# Reading a nanobody interface with periplasmic mercury ion-binding protein

The target was periplasmic mercury ion-binding protein, a small bacterial protein involved in mercury resistance. The site lay along an exposed β-strand, together with neighbouring strands and loops near both ends of the chain. Every structure and outcome here came from computation, so real binding may differ.

Target sequence: MSHEKTVLRWASVLSLLTAPTWASIQTVMLSVSSMNCPVCPITVKKALNKVPGVSKTNMNFEKRQAIVTFDDAKTSVDALTRATRDAGYPSVLAGSRNE

Starting nanobody: QVQLQESGGGLVMTGGSLRLSCAVSGRSVDDIPVAWFRQAPGKEREFVSGMNRRVGLTYSADSVKDRFTISRDKTKNTVYLQMNSLKPEDTAVYYCAADTKAKYYINLNADKYDYWGQGTQVTVSS

Predicted complex (target, then binder):
Amino acid sequence: MSHEKTVLRWASVLSLLTAPTWASIQTVMLSVSSMNCPVCPITVKKALNKVPGVSKTNMNFEKRQAIVTFDDAKTSVDALTRATRDAGYPSVLAGSRNE
Amino acid sequence: QVQLQESGGGLVMTGGSLRLSCAVSGRSVDDIPVAWFRQAPGKEREFVSGMNRRVGLTYSADSVKDRFTISRDKTKNTVYLQMNSLKPEDTAVYYCAADTKAKYYINLNADKYDYWGQGTQVTVSS
């Protein structure tokens, strides 16, 4: 009984250490050039606010921009741009160009 | 690698203004996100205002967004925090920090910043 052959199958280490402590709250700018009407920002803001993990959305209609604060453990920029596209307002992650 | 040094703190009356400077060495201010944090006695360090690389985005906490403006001067390789209409609750040690891993976003979490200045005291009296 002392010859245990079971050791060959215990390699299944259940590392259940989920470490959400590395989540980061981030703010990004989306360019939403298709917002061409004064009420368009309302629709875009509502679409972004529905994404789980978004905590704040600020719209700038004059610059056709959305500034979105979100938890990167719950969502991503891809989810944000998908939400605006599905609402009828395709967007892209705005780069570093600013005067 | 990256060194940050704050200056410009001091004592100011309520309603007054100060401009903090964060001198950056080792990297261009155009190429790294820099943010200001503050820590009041007995409180955790909190985000104040940040800037992503290449000056595409600035973002400030709601408590200061109409009073504080972040900017930079590439010639002096320095980031500034212009603080107007100061209130006693703005009293804190102010830190600048750099997030060398970020590209297009501003991190609001202090633990994501890998380089820190030593801080400058701002005291706002009644």

Residues are numbered sequentially along each chain, without an antibody numbering scheme. Initially, the binder's CDR3 ran beside the target strand, making backbone hydrogen bonds to Ile25 and Thr27, while CDR2 covered the stretch from Thr27 to Met29. Each variant was built on, and compared with, the best design so far, called the incumbent.

## 1. Y59M/Y104H

After Y59M/Y104H, the binder was predicted to hold the target more tightly than the starting design did. In CDR2, Met59 kept tyrosine's contact with target Thr27 and replaced its hydrogen bond to Lys56 with simple packing. In CDR3, His104 rested against target Leu93, as tyrosine had. These contacts did not explain the gain. Both mutations were carried forward.

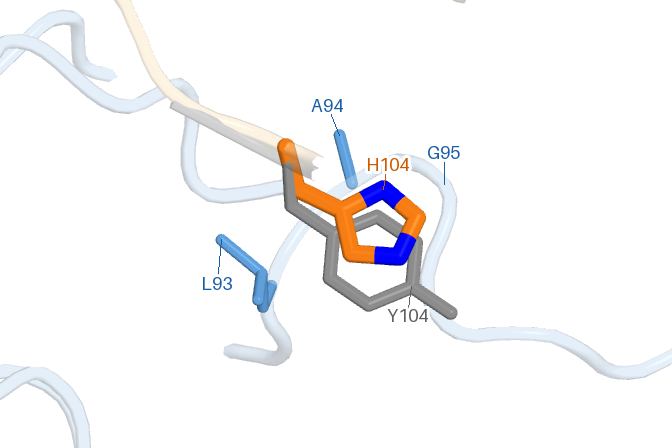
Y104H beside target Leu93, Ala94 and Gly95, with the old side chain gray, the new one orange and target residues blue. Dashes in these pictures mark polar contacts in a single prediction; only those that persist from model to model count as bonds in the text.

## 2. H104Y/N109G/A110P

For H104Y/N109G/A110P, the predicted strength of binding grew. The restored Tyr104 reached beyond target Leu93 to Gly95 and Ser96, hydrogen-bonding to the Gly95 backbone. Gly109 gave up asparagine's hydrogen bond to target Ile25, while Pro110 met target Trp22, which alanine had not steadily reached. The new ring contacts may have outweighed the losses, which included the binder's contacts with Ser24. This became the incumbent.

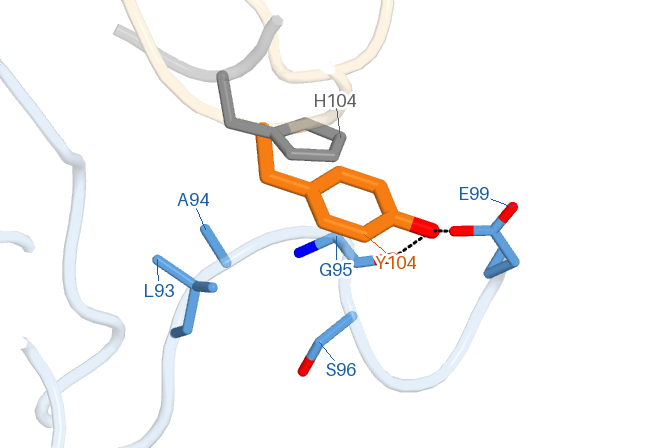
H104Y beside target Leu93, Gly95, Ser96 and Glu99.

## 3. K103D/L108T

The modelled interaction between the target and K103D/L108T suffered badly, and no reliable pose emerged. Binder Lys103 had had no steady partner, but Leu108 had lain against target Trp22 and Ile25 while pairing with the Ile25 backbone. Shorter, β-branched threonine may have covered that patch poorly, although the charge reversal could also have mattered. Neither mutation was kept.

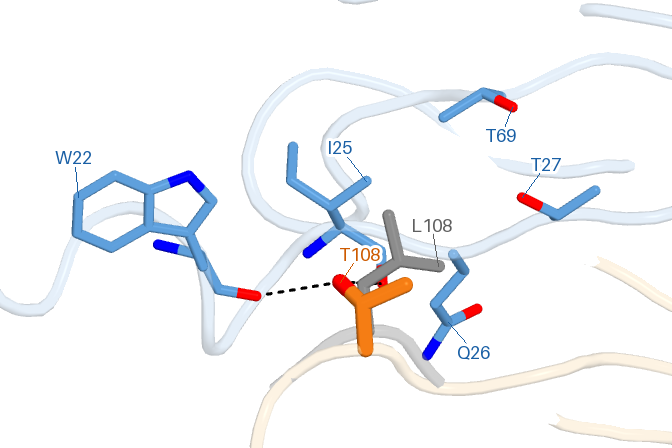
L108T with target Trp22, Ile25, Gln26 and Thr27.

## 4. R54V/Y104K

After R54V/Y104K, the binder's computed grip was looser than the incumbent's. Binder position 54 made no steady contact either way. Lys104 still lay along target Leu93 and Gly95 but lost Ser96 and the hydrogen bond to Gly95, suggesting that a flexible chain covered this loop less well than a ring. The incumbent stayed.

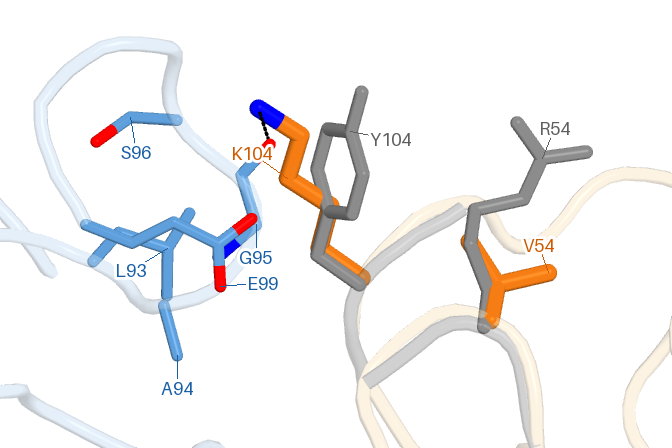
R54V/Y104K near target Leu93, Gly95, Ser96 and Glu99.

## 5. L57G/L108V/G109E

For L57G/L108V/G109E, predicted binding strength shrank sharply, leaving the complex uncertain. Binder Leu57 had nestled among target Thr27, Val28, Met29 and Ile67, a largely nonpolar patch that glycine had no side chain to fill. The variant also shortened binder Leu108 and introduced a charge near target Trp22 and Ile25, so the cause was ambiguous. It was dropped.

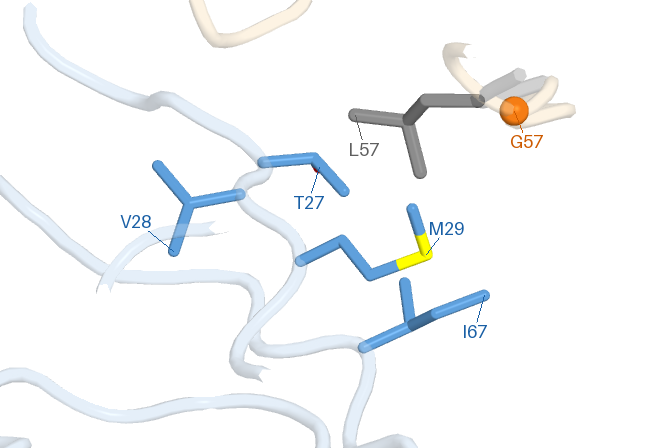
L57G, laid onto the incumbent's pose, with target Thr27, Val28, Met29 and Ile67.

## 6. Y104S/Y105Q/N107H

The predicted interaction with Y104S/Y105Q/N107H suffered heavily, with no trustworthy placement of the binder. Serine removed the ring that had covered the target's Leu93 loop. The other mutations replaced Tyr105 and Asn107, which had respectively leaned on and hydrogen-bonded to target Gln26. Disturbing both areas together was probably too much, and the incumbent stood.

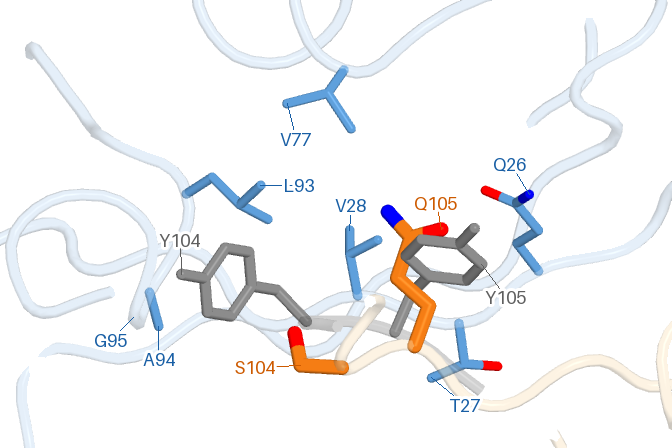
Y104S/Y105Q, overlaid on the incumbent's pose, near target Gln26, Leu93 and Gly95.

## 7. R53L/Y105A

After R53L/Y105A, the binder was expected to hold on more tightly than the incumbent. Binder position 53 had no steady contact before or after, and Ala105 still met target Gln26, so a ring was unnecessary there. Elsewhere, binder Arg54 gained a salt bridge to target Glu99 and Leu108 reached Gln26, while Tyr104 lost its hydrogen bond to Gly95. Either mutation might have let the loops settle differently. Both were adopted.

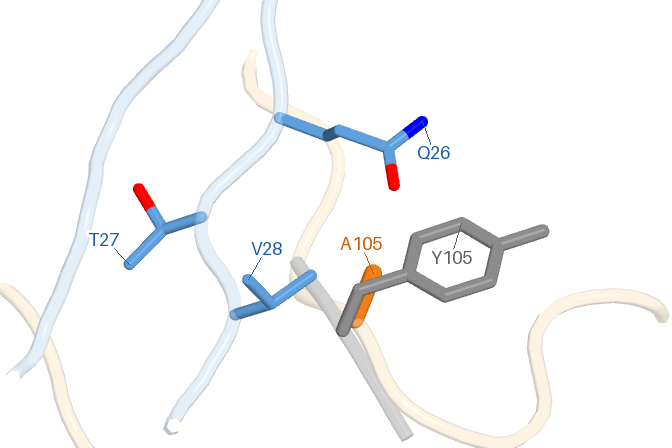
Y105A beside target Gln26, Thr27 and Val28.

## 8. V55M/I106S

For V55M/I106S, computed binding weakened greatly and the pose became unreliable. Binder Val55 had touched target Ala94, and Ile106 had paired backbone to backbone with target Thr27. Serine could make the same bond in principle, but it favors strand geometry less than isoleucine does. Methionine may also have crowded Ala94. Both were discarded.

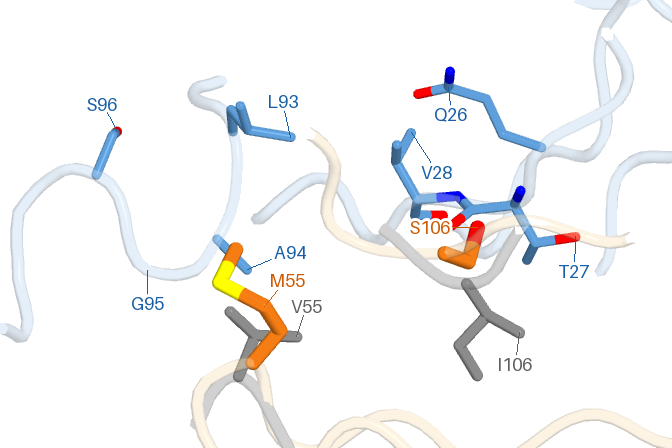
V55M/I106S, placed on the incumbent's pose, near target Thr27 and Ala94.

## 9. L57D/I106R/D111A

The modelled interaction with L57D/I106R/D111A suffered severely, and no convincing complex formed. Aspartate put a charge where binder Leu57 had faced target Val28, Met29 and Ile67, probably a costly place to shed water. Arg106 replaced the residue paired with target Thr27, while binder Asp111 had had no steady partner. None was retained.

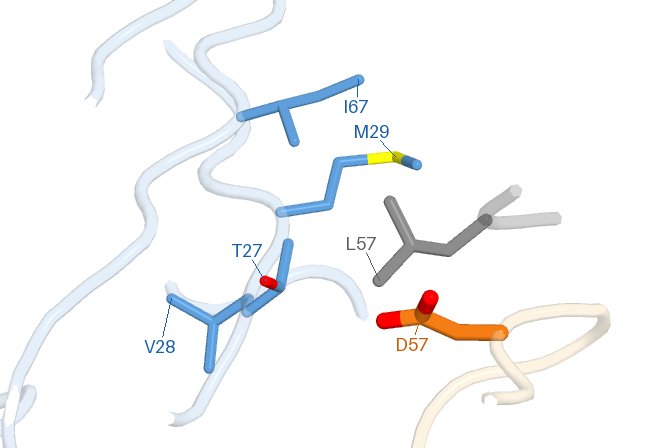
L57D with target Thr27, Val28, Met29 and Ile67.

## 10. G109N/P110D/K112S

After G109N/P110D/K112S, the predicted hold was far looser than the incumbent's, with no dependable pose. The old binder residues had only grazed the target: Gly109 and Pro110 near Trp22, and Lys112 near Ala23, Ser24 and Asp72. Asn109 had been tolerated in the starting design, so losing proline's rigidity or making this stretch more negative seemed likelier causes. The incumbent remained.

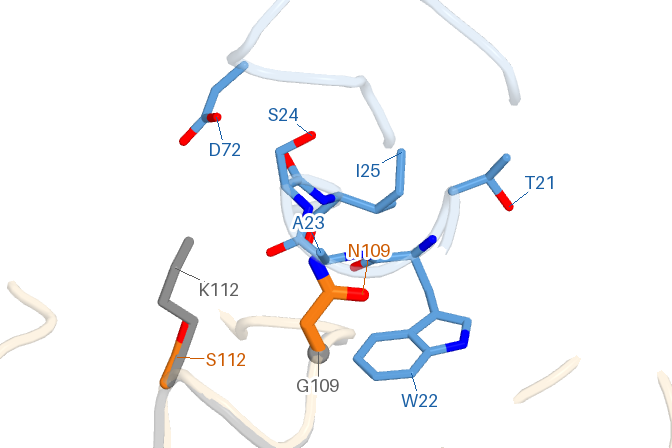
G109N/K112S, laid onto the incumbent's pose, near target Trp22, Ser24, Ile25 and Asp72.

## 11. L57Y/A105G

For L57Y/A105G, the expected strength of binding fell steeply. Tyr57 hydrogen-bonded to the target's Thr27 backbone but lost leucine's contacts with Val28 and Ile67, and Gly105 only skimmed target Gln26. The binder's Arg54 salt bridge and the contact of Leu108 with Gln26 also went, although Lys112 paired with target Asp72. The new polar bonds apparently could not make up for the losses, and the variant was dropped.

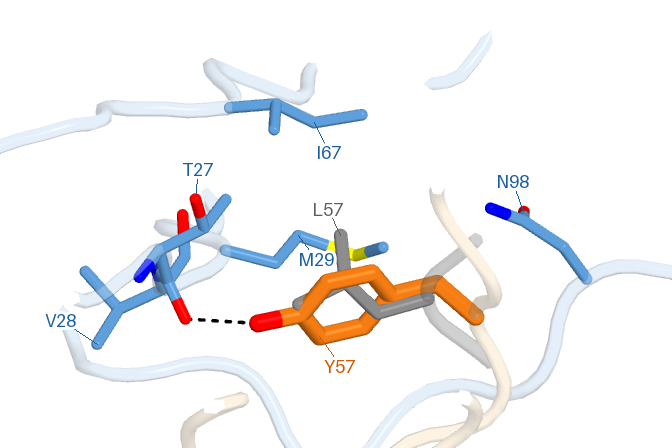
L57Y among target Thr27, Val28, Met29 and Ile67.

## 12. R54H/I106V

The predicted interaction with R54H/I106V was essentially unaffected. His54 replaced arginine's salt bridge to target Glu99 with a hydrogen bond, and Val106 preserved the backbone pairing with target Thr27. Valine, like isoleucine, is β-branched and suits a strand, which may explain the tolerance. With no clear gain, the incumbent stayed.

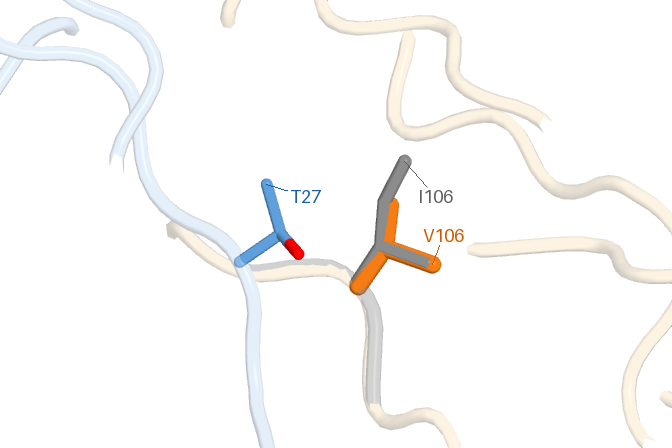
I106V beside target Thr27.

## 13. Y104I/A105K/L108V

After Y104I/A105K/L108V, the binder was modelled as holding far more loosely and could not be placed with confidence. Its Tyr104 had spanned target Leu93, Gly95 and Ser96 and hydrogen-bonded to Glu99, a bond that isoleucine's side chain could not make. Lys105 added bulk and charge beside target Gln26, and Val108 shortened the side chain over Ile25. Any could have contributed, and none was kept.

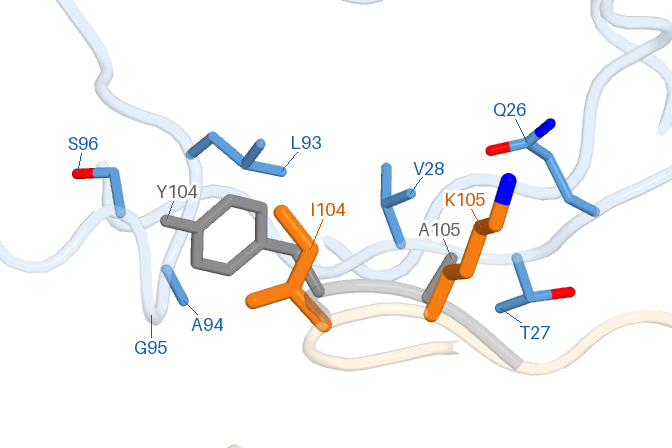
Y104I/A105K near target Gln26, Leu93, Gly95 and Ser96.

## 14. M59N/L108A/K112Q

For M59N/L108A/K112Q, predicted binding shrank drastically, without a credible pose. Binder Met59 had rested on target Thr27, Leu108 on Ile25 and Gln26, and Lys112 only lightly near Asp72. As with threonine and valine, a smaller residue at binder position 108 accompanied the collapse, though always alongside other mutations. The variant was set aside.

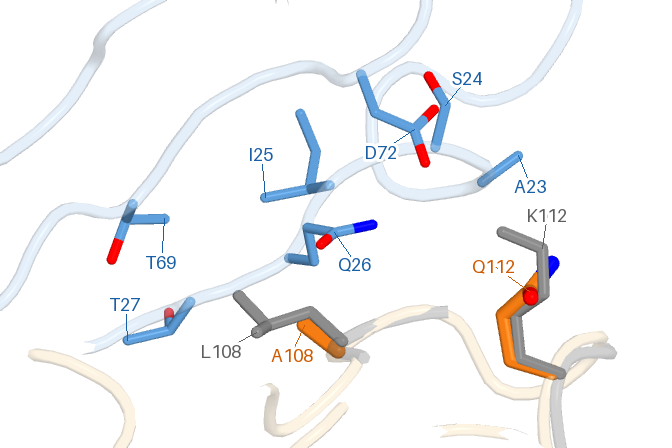
L108A/K112Q, overlaid on the incumbent's pose, near target Ile25, Gln26 and Asp72.

## 15. Y104K/A105G/P110H

The computed interaction with Y104K/A105G/P110H suffered greatly. Lys104 touched target Leu93 and hydrogen-bonded to the Gly95 backbone, but lost Ser96 and Glu99. Gly105 let go of target Gln26, and His110 lacked proline's light contact with Trp22. Thinner contacts and a floppier CDR3 plausibly added up. The incumbent was unchanged.

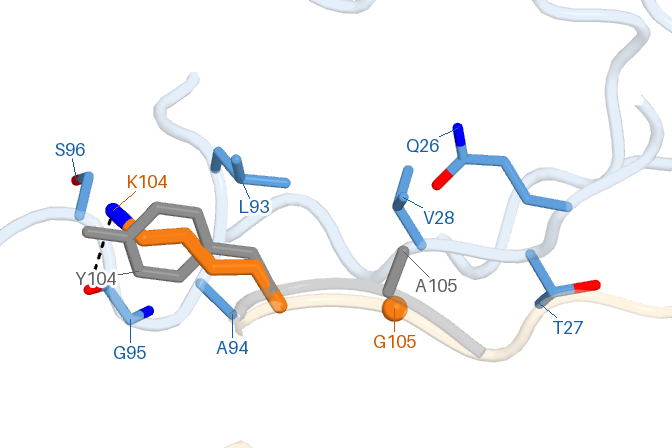
Y104K/A105G with target Gln26, Leu93, Gly95 and Ser96.

## 16. G109A/K112R

After G109A/K112R, the binder's predicted hold was much looser than the incumbent's. Both positions still only brushed the target, Ala109 at Ala23 and Ile25, and Arg112 at Ser24, Gln26 and Asp72. The salt bridge from binder Arg54 to target Glu99 disappeared, but the contacts hardly explained so large a drop. A methyl group may have strained the turn before binder Pro110. Neither mutation was kept.

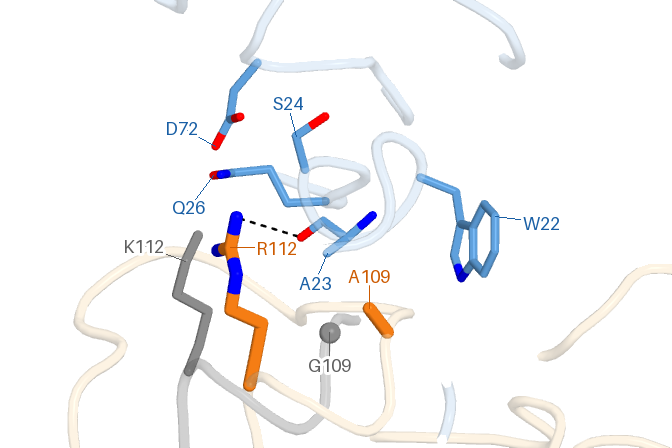
G109A/K112R near target Trp22, Ala23, Ser24 and Asp72.

## 17. M59L/A105S/L108H

For M59L/A105S/L108H, the modelled strength of binding grew. Leu59 kept methionine's contact with target Thr27, and Ser105 added a hydrogen bond to target Gln26. His108 preserved leucine's backbone pairing with target Ile25 and its packing against Ile25 and Gln26, while adding a hydrogen bond to Thr27. Satisfying the strand's polar groups without sacrificing packing probably helped. This became the incumbent.

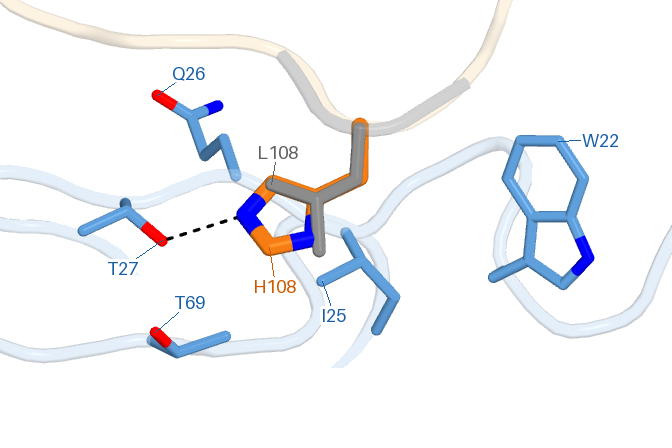
L108H with target Ile25, Gln26 and Thr27.

## 18. G56S/K112R

The predicted interaction with G56S/K112R was about the same as the incumbent's. Binder Ser56 grazed target Met29, as glycine had. Arg112 lost lysine's hydrogen bond to the target's Ala23 backbone at no evident cost. That tolerance pointed toward G109A as the trouble in variant 16, although the backgrounds differed. The incumbent stayed.

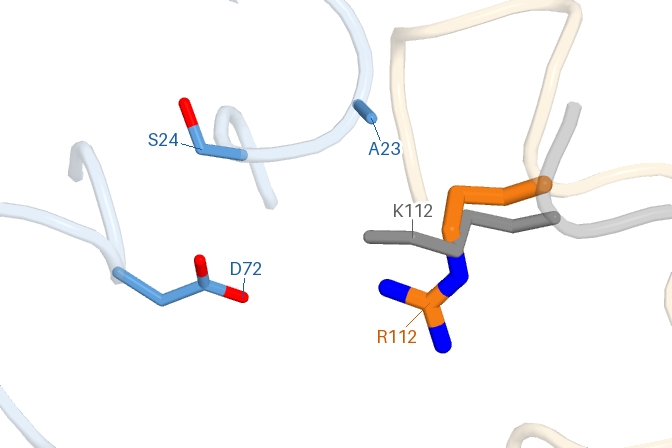
K112R beside target Ala23, Ser24 and Asp72.

## 19. K103L/S105Y/H108L

After K103L/S105Y/H108L, the binder was predicted to hold more loosely than the incumbent. Binder position 103 still had no steady contact. Tyr105 and Leu108 kept the packing but lost the side-chain hydrogen bonds to target Gln26 and Thr27, and a new bond from binder Asn107 to Gln26 apparently did not compensate. This supported the value of Ser105 and His108 as a pair. The mutations were not kept.

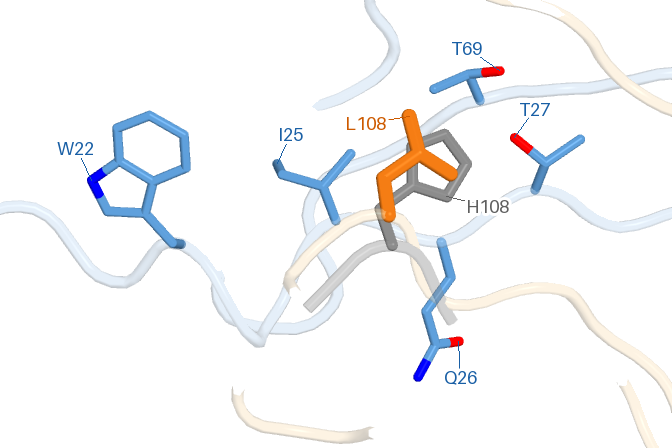
H108L with target Ile25, Gln26 and Thr27.

## What the predictions favored

Variant 17 was the best overall, with a confidently modelled interface and far stronger predicted binding than the starting design. It carried R53L/Y59L/Y105S/L108H/N109G/A110P.

Final sequence: QVQLQESGGGLVMTGGSLRLSCAVSGRSVDDIPVAWFRQAPGKEREFVSGMNLRVGLTLSADSVKDRFTISRDKTKNTVYLQMNSLKPEDTAVYYCAADTKAKYSINHGPDKYDYWGQGTQVTVSS

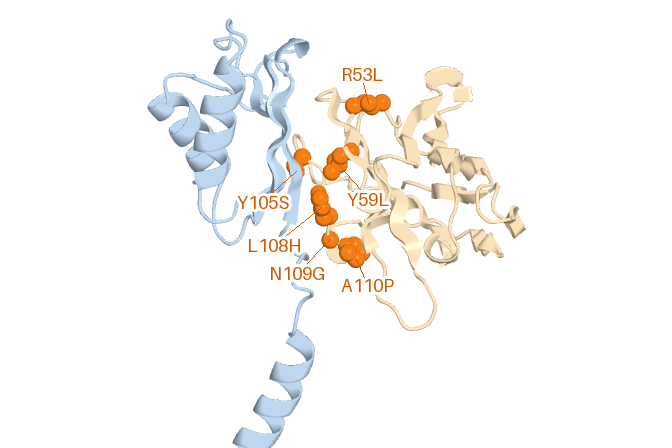
The final complex, with the target pale blue, the binder pale orange and side chains that differ from the start as orange spheres.

The predictions favored a CDR3 paired with the target's backbone at Ile25 and Thr27. That went with a β-branched isoleucine or valine at binder position 106, and a side chain as large as leucine at 108, preferably a hydrogen-bonding histidine. A small serine at binder position 105 suited target Gln26, and Gly109 and Pro110 suited the turn beside target Trp22.

Around that core, the models favored binder Leu57 against target Val28, Met29 and Ile67, and a ring at 104, with tyrosine reaching from target Leu93 to Glu99. Leucine or methionine at binder position 59 covered target Thr27. At the edges, binder Arg54 paired with target Glu99, though histidine also served, and binder Asp62 paired with target Lys56.

Most mutations came in groups, so the warnings rest on patterns. In the binder, the predictions argued against replacing Leu57, shrinking position 108, putting serine or arginine at 106, using glycine at 105, disturbing the Gly109–Pro110 turn, or giving up the ring at 104.